# A nanobody against a Kp4 domain protein

The target was a killer toxin Kp4 domain-containing protein from Xylariales, and the binder was a nanobody, numbered sequentially along its chain. Every structure and binding outcome here was predicted rather than measured.

Target sequence: MKFFAATIILAAAAGTAVADSCNNGGEYCGQSLLNKGNYYDHIVQVLQASGQPTDNTHVVNSLFHCGSGGEIFFQSFCGNGCAGVGSLEDDTCL

Starting design: EVQLVESGGGVVQPGGSLRLSCVASRIDLSINSIAWYRQTPGNQRDWLATILPNGIKDYADSVKGRFTVSRDNAKNTVYLQMNSLRPEDTALYYCRDKQLGYWGQGTLVTVSS

The predicted pose of the binder on its target:
């Protein structure tokens, strides 16, 4: 490898996966995280750690707090659904 | 109806301390995060701190080490302790319910000699 990874840095759009990281301090529906990147396994791990069901309903309709470094924390399950349009990238429960 | 009422703002000298309160109505803090934000004129609201239902606290880098968020479930109140205040901390401070997205009306903090 030596050099290959550094050269690809000029394809700043390739950092789309990095740019898809959730914003620190924001709230995101699970569906919104899935739309941003490969969050499925991470969401399942966080739900399990929080004692929550891991079925698809809980994956997509739970609300998560985004911490530093793309870390996510379970905040709540949205029993009436989770809406992906909050002000300034915050999602909310319905 | 969900309500959030901030209080505790005022005028304080640089290096001083101030404690803000956010009293929540019809919000269950055992299942809801509360966050603090601030806003200066002409700018968007900046996230400062969140306290999660399980008690985990998270902070923006700009206030880490100086501000502390805490919660008293018996009073249904979240606090922001602000230490080592600087003139750039002058702002309107809001709390926000992160589950449903409600905002308080804000409390003004002015840091000035």
């Amino acid at each position: 490898m030596k050099f290959f990874a550094a050269t690809i840095i000029l394809a700043a759009a390739a950092g789309t996966a990095v740019a898809d990281s959730c914003n620190n301090g924001g709230e995101y529906c699970g569906q919104s995280l899935l739309n941003k990147g490969n969050y499925y396994d991470h969401i399942v791990q966080v739900l399990q750690a929080s004692g929550q069901p891991t079925d698809n309903t809980h994956v997509v309709n739970s609300l998560f707090h985004c911490g530093s470094g793309g870390e996510i924390f379970f905040q709540s399950f949205c029993g009436n659904g989770c809406a992906g349009v909050g002000s300034l990238e915050d999602d909310t429960c319905l | 109806e969900v309500q959030l009422v901030e209080s505790g703002g005022g005028v304080v000298q640089p290096g001083g301390s101030l404690r803000l309160s956010c009293v929540a109505s019809r919000i269950d803090l055992s299942i809801n995060s509360i966050a603090w934000y601030r806003q200066t004129p002409g700018n968007q609201r900046d996230w400062l701190a969140t306290i999660l239902p399980n008690g985990i606290k998270d902070y923006a880098d700009s206030v880490k080490g100086r501000f502390t968020v805490s919660r008293d479930n018996a009073k249904n109140t979240v606090y922001l302790q602000m230490n080592s205040l600087r003139p750039e901390d002058t702002a309107l401070y809001y709390c926000r319910d992160k589950q449903l997205g409600y905002w308080g009306q804000g409390t003004l903090v002015t840091v000035s000699s």

The nanobody's CDR2 lay across the target's strands at His65, Phe73 and Gln75, with framework Trp47 alongside. CDR3 reached target Glu27 and a loop carrying Asp90 and Cys93. This design was the first template, the running best on which swaps were made.

## CDR1 and CDR3

Round 1 combined I31E, N32R and S33A. Ile31 and Asn32 had only grazed the target, while Ser33 rested on target Gln75. The swaps were predicted to spare affinity, and the template stayed. Ala33 kept that packing and the new charges found no steady partner, suggesting that the serine hydroxyl was dispensable.

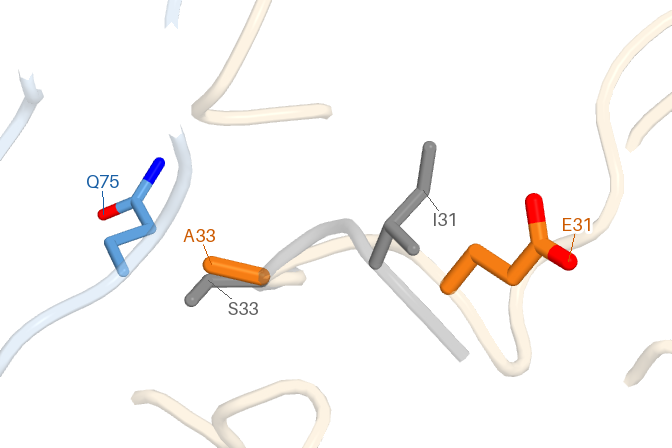
S33A and I31E near target Gln75, with old side chains gray, new ones orange and target residues blue. Each close-up shows one of several predicted models, with close polar atoms joined by dashes; only those that persist from model to model count as bonds in the text.

Round 2 tried D28I, at a CDR1 aspartate with no steady target contact. The variant was modelled to stick far worse than the template. It had no reliable pose, a result the contacts did not explain.

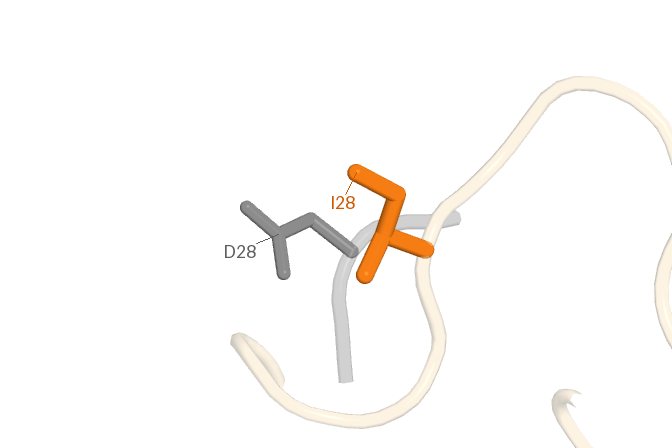
D28I overlaid on the template pose, with no target residue nearby.

Round 3 made S33G, Q99N and L100Y. Ser33 had packed on target Gln75, and Gln99 and Leu100 on target Cys93, with which Gln99 also shared a backbone hydrogen bond. The variant was expected to surpass the template in binding, and replaced it. Asn99 kept the backbone bond and added hydrogen bonds to target Gln75 and Ser76. Tyr100 stayed on Cys93, Gly33 only brushed Gln75, and binder Lys98 lost its bond to the target Gly25 backbone. The shorter amide at 99 may have suited the polar strand residues, though no swap was isolated.

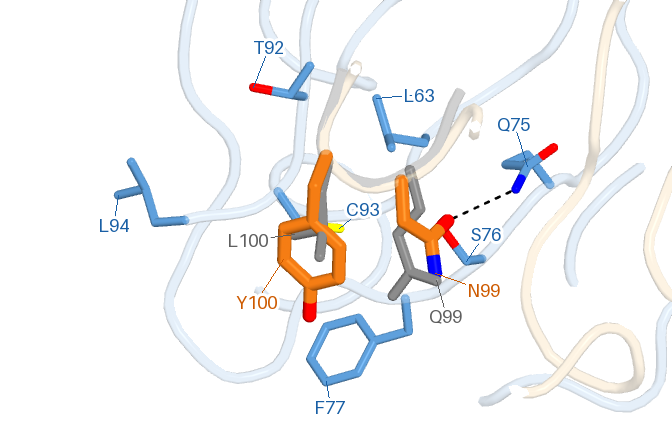
Q99N and L100Y beside target Gln75, Ser76 and Cys93.

## CDR2 and its neighbours

Round 4 introduced G33Y, T50Q and L52I. Gly33 had skimmed target Gln75, Thr50 had packed on His65, and Leu52 had covered His65, Phe73 and Gln75. In silico, affinity fell sharply. No convincing pose emerged, perhaps because larger side chains at 33 and 50 crowded the strands.

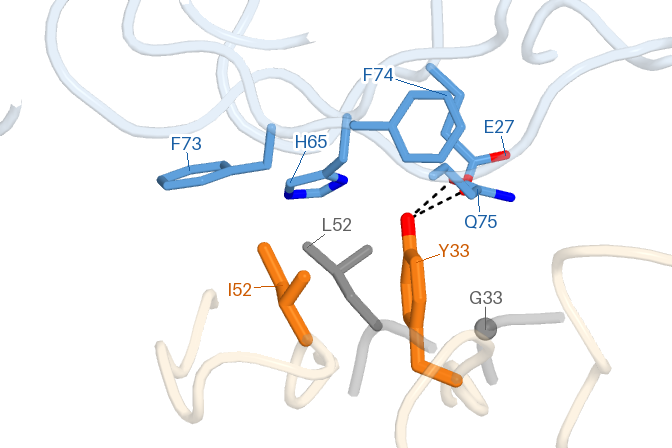
L52I and G33Y near target His65, Phe73 and Gln75.

Round 5 brought L52F, I56A and Y100R. Leu52 and Ile56 had shared target Phe73, and Tyr100 had lain on target Cys93. Incorporating them was predicted to reduce affinity greatly. Phe52 no longer reached Gln75, Ala56 made no steady contact, and binder Thr50 left His65. Arg100's new hydrogen bond to the Cys93 backbone apparently could not offset the weaker CDR2 packing.

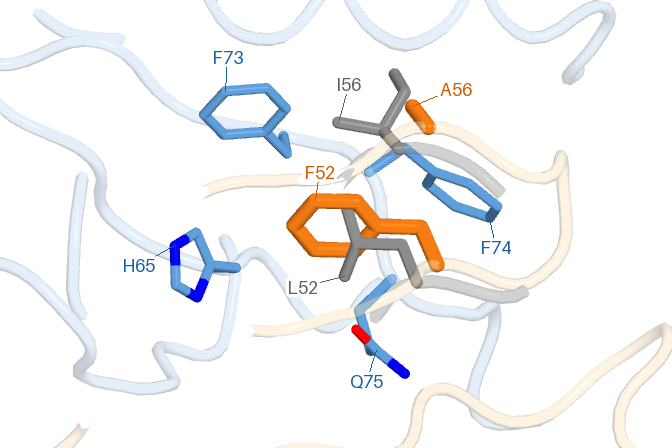
L52F and I56A by target His65 and Phe73.

Round 6 tested G33I, R96M and Y100F. Arg96 had formed a salt bridge with target Asp90, while Gly33 bordered Gln75 and Tyr100 touched Cys93. The computed interaction suffered badly. The pose became uncertain, plausibly because methionine could not replace the charge pair or isoleucine lacked room.

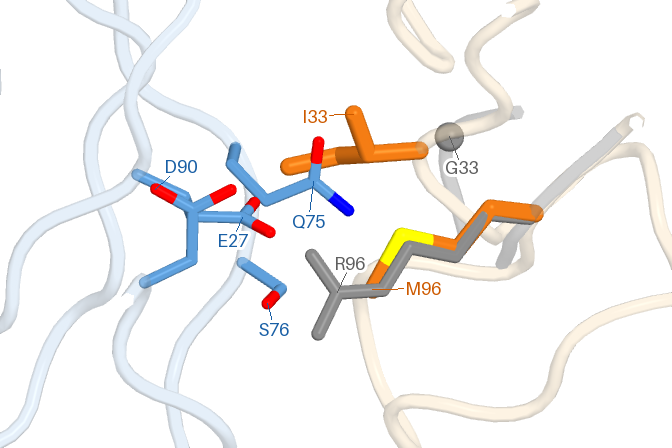
G33I and R96M overlaid on the template pose, near target Gln75 and Asp90.

Round 7 applied T50Q, L52K and D58Y. All three old residues had touched target His65, Asp58 through a hydrogen bond. The swaps severely compromised predicted affinity. No dependable pose remained, possibly because every replacement was longer than the residue it displaced around the histidine.

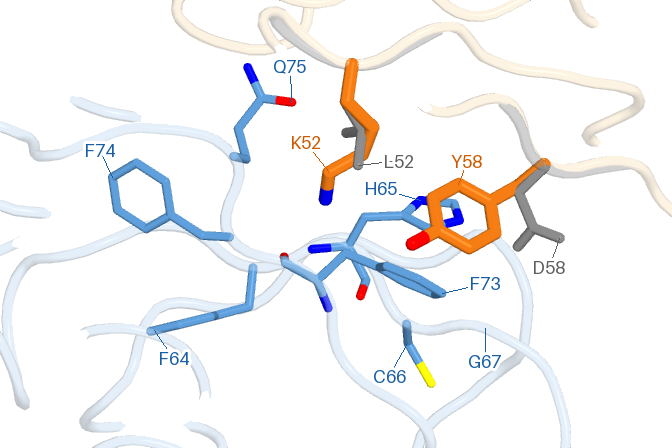
L52K and D58Y overlaid on the template pose, near target His65 and Phe73.

## The flanks of CDR1

Round 8 repeated D28I on the round 3 template, where Asp28 still had no steady partner. The variant was modelled to stick about as well as the template, which was retained. Ile28 made no steady contact either, though binder Asp58 and Lys98 gained hydrogen bonds to target Asn24 and Gly25, respectively. The contrast with round 2 suggested that this swap's effect depended on the surrounding design.

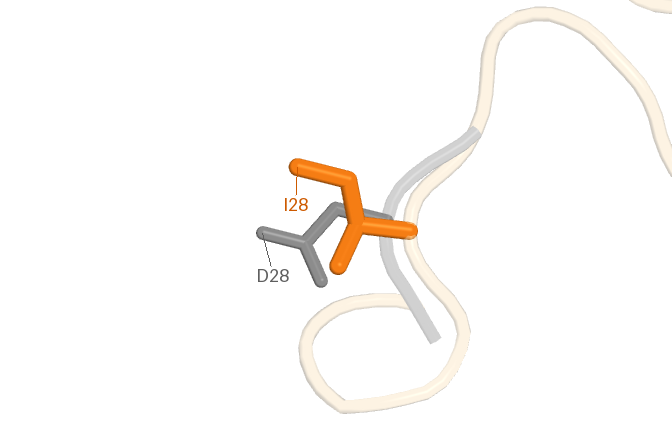
D28I, with no target residue close enough to draw.

Round 9 tried I34V, at another residue without steady target contact. The variant was expected to bind better, and became the template. Val34 also stayed clear of the target, but binder Ile31 gained a backbone hydrogen bond to target Ser76, and Lys98 regained its bond to Gly25. Removing one carbon may have let the neighbouring loops settle.

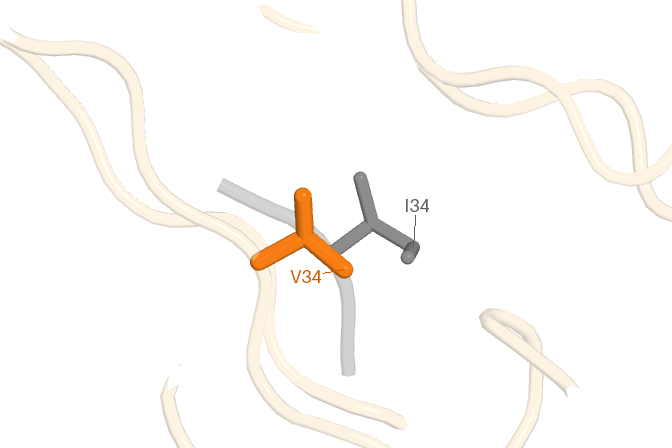
I34V, with no target residue within drawing range.

## The polar contacts of CDR2 and CDR3

Round 10 combined I56Y, D58Q and K98N. Ile56 had packed on target Phe73, Asp58 had hydrogen-bonded to Asn24 and His65, and Lys98 had bridged Glu27 and Asp90. In silico, affinity dropped steeply. There was no trustworthy pose, and the loss of either charged side chain could have been responsible.

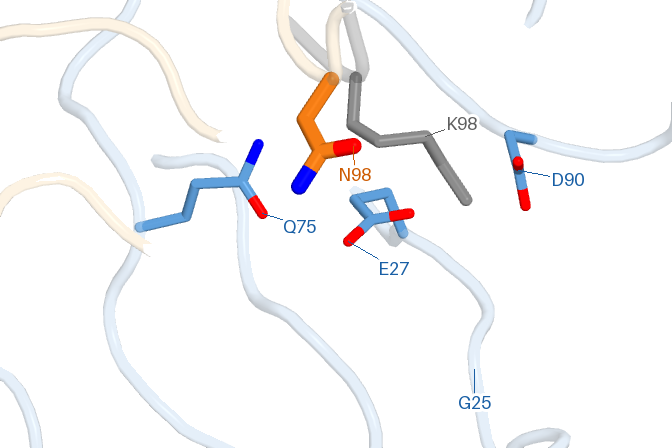
K98N overlaid on the template pose, near target Gly25, Glu27 and Asp90.

Round 11 made D58E, N99V and Y100Q. Asp58 had bonded to target Asn24 and His65, Asn99 to Gln75 and Ser76, and Tyr100 had packed on Cys93. Incorporating these was predicted to cut affinity heavily. Glu58 and Val99 still packed but lost those hydrogen bonds, and Gln100 only grazed the target. Keeping the charge at 58 was apparently not enough to save this combination.

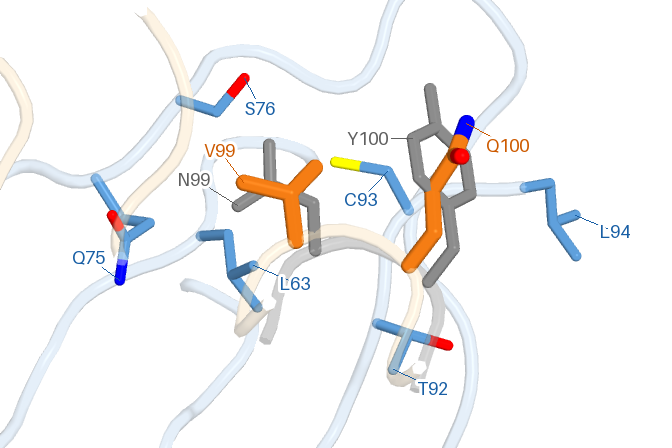
N99V and Y100Q beside target Gln75, Ser76 and Cys93.

## Around target His65 and Gln75

Round 12 tested L52V, where leucine had spanned target His65, Phe73 and Gln75. The modelled interaction was essentially unaffected, and the template stayed. Val52 kept His65 and Gln75 but gave up Phe73, suggesting that this part of leucine's reach was expendable.

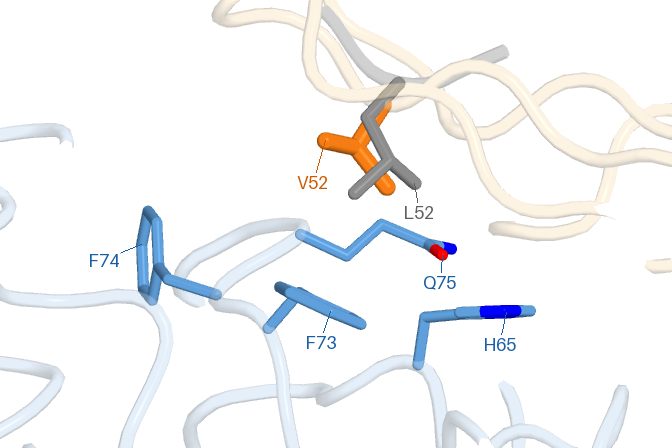
L52V facing target His65, Phe73 and Gln75.

Round 13 introduced L52R, N54Q and R96T. Leu52 had sat on the target strands, Asn54 had brushed Phe74, and Arg96 had touched Leu88 and paired with Asp90. The swaps greatly compromised predicted affinity. No credible pose formed, perhaps because one charge entered a packed site while another left a salt bridge.

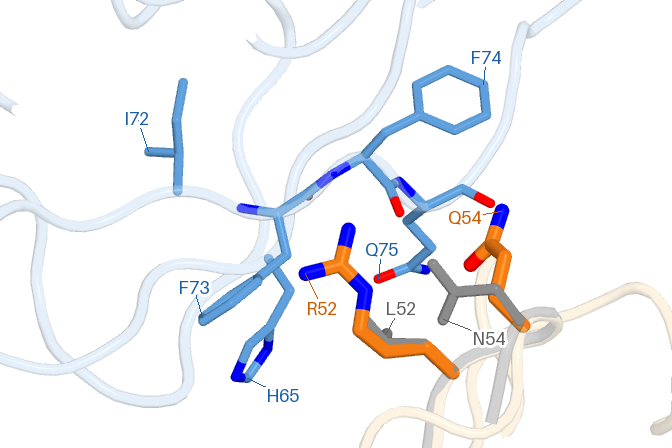
L52R and N54Q overlaid on the template pose, near target His65, Phe73 and Phe74.

Round 14 tried G33Q, at the glycine bordering target Gln75. The variant was modelled to stick far worse. It lacked a reliable pose, like the earlier tyrosine and isoleucine variants. Since glycine, alanine and serine had all been accommodated, space seemed the likely limit.

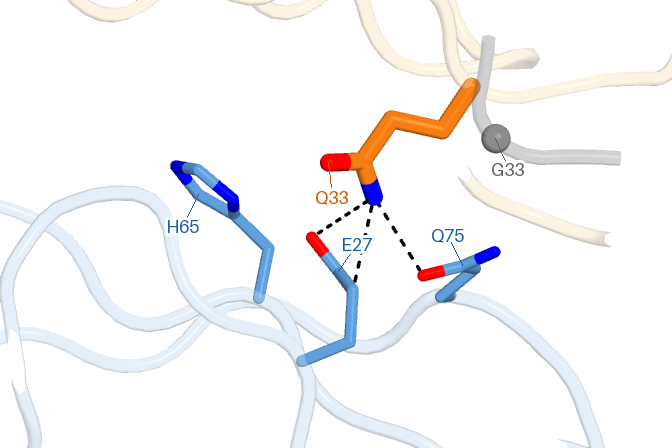
G33Q near target Glu27, His65 and Gln75.

Round 15 brought K98R, N99P and G101K. Lys98 had bridged target Glu27 and Asp90, Asn99 had bonded to Gln75, Ser76 and Cys93, and Gly101 had skimmed Thr92. The variant was expected to fall far short of the template in binding. Arg98 kept only the Glu27 salt bridge, and Pro99, which has no backbone NH, lost all three bonds. New hydrogen bonds to target Thr92 and Asp90 apparently did not compensate.

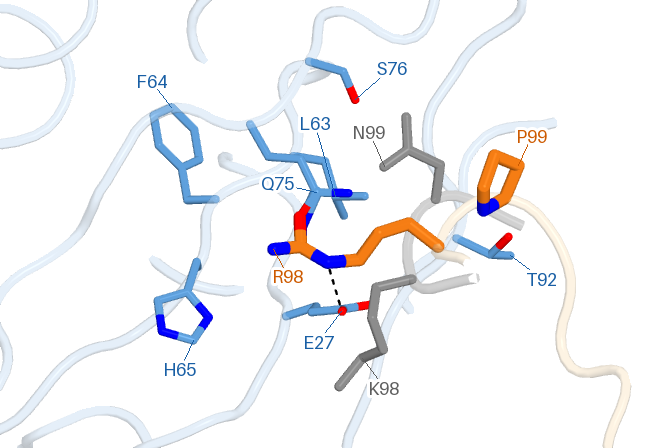
K98R and N99P near target Glu27, Gln75, Ser76 and Thr92.

Round 16 applied T50P, where threonine had packed on target His65. In silico, affinity was much lower. Pro50 still touched His65, but binder Ile31, Leu52 and Lys98 each lost a contact. Proline may have distorted the strand supporting CDR2.

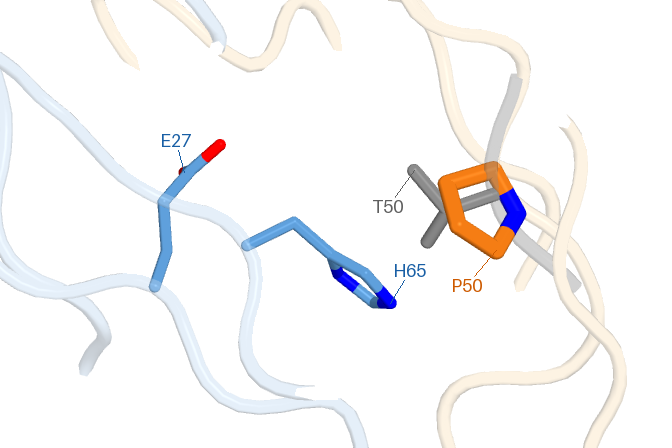
T50P near target Glu27 and His65.

Round 17 combined L52I, D58L and R96F. Leu52 and Asp58 had flanked target His65, and Arg96 had paired with target Asp90. Incorporating them was predicted to reduce affinity sharply. The pose was unresolved, plausibly because two polar anchors had become hydrophobic.

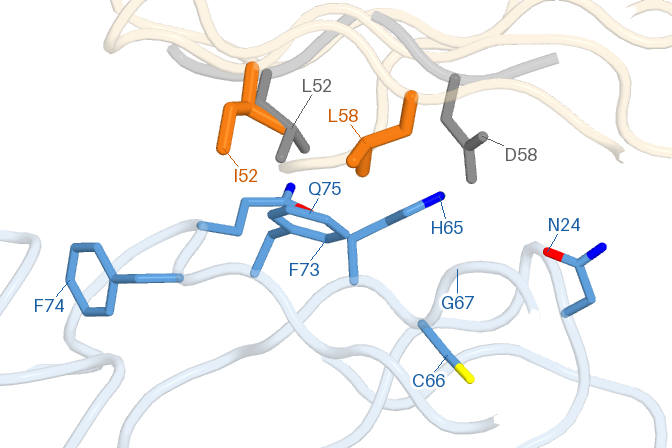
D58L and L52I near target Asn24, His65 and Phe73.

Round 18 tested D58Q alone, replacing the aspartate bonded to target Asn24 and His65. The computed interaction suffered greatly. No dependable pose was found. Together with the glutamate, leucine and tyrosine variants, this suggested a need for a short carboxylate.

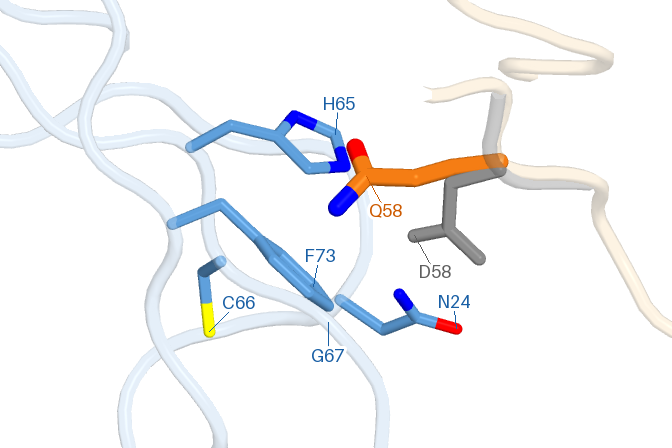
D58Q overlaid on the template pose, near target Asn24 and His65.

## The whole interface

The best design was the round 9 template, carrying S33G, I34V, Q99N and L100Y. It had a confidently modelled interface and was predicted to bind far better than the start.

Final design: EVQLVESGGGVVQPGGSLRLSCVASRIDLSINGVAWYRQTPGNQRDWLATILPNGIKDYADSVKGRFTVSRDNAKNTVYLQMNSLRPEDTALYYCRDKNYGYWGQGTLVTVSS

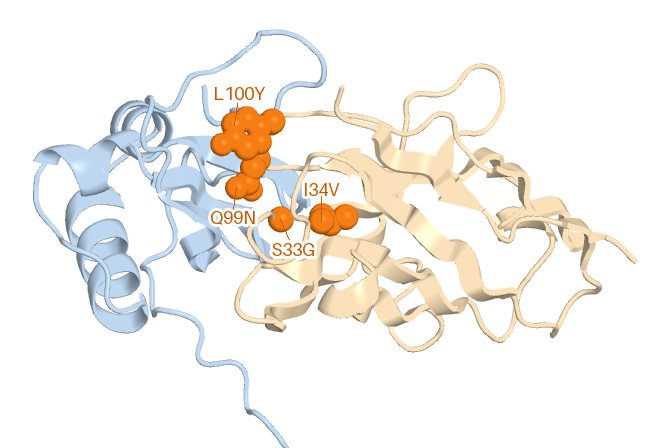
The final complex, with the target pale blue, the binder pale orange and changed side chains as orange spheres.

On the target's strands, the predictions favored binder Trp47, Thr50 and Asp58 around His65, a modest aliphatic residue at 52, and Ile56 against Phe73. Binder position 33 needed to stay small, and valine beat isoleucine at 34.

In CDR3, they favored Arg96 and Lys98 facing the target's acidic Asp90 and Glu27, Asn99 bonding to Gln75, Ser76 and the Cys93 backbone, and Tyr100 packing on Cys93. These preferences came from combined swaps and were less certain.

The clearest things to avoid were bulk at 33, proline at 50 and replacing Asp58, followed by combinations that removed CDR3's salt bridges or hydrogen bonds.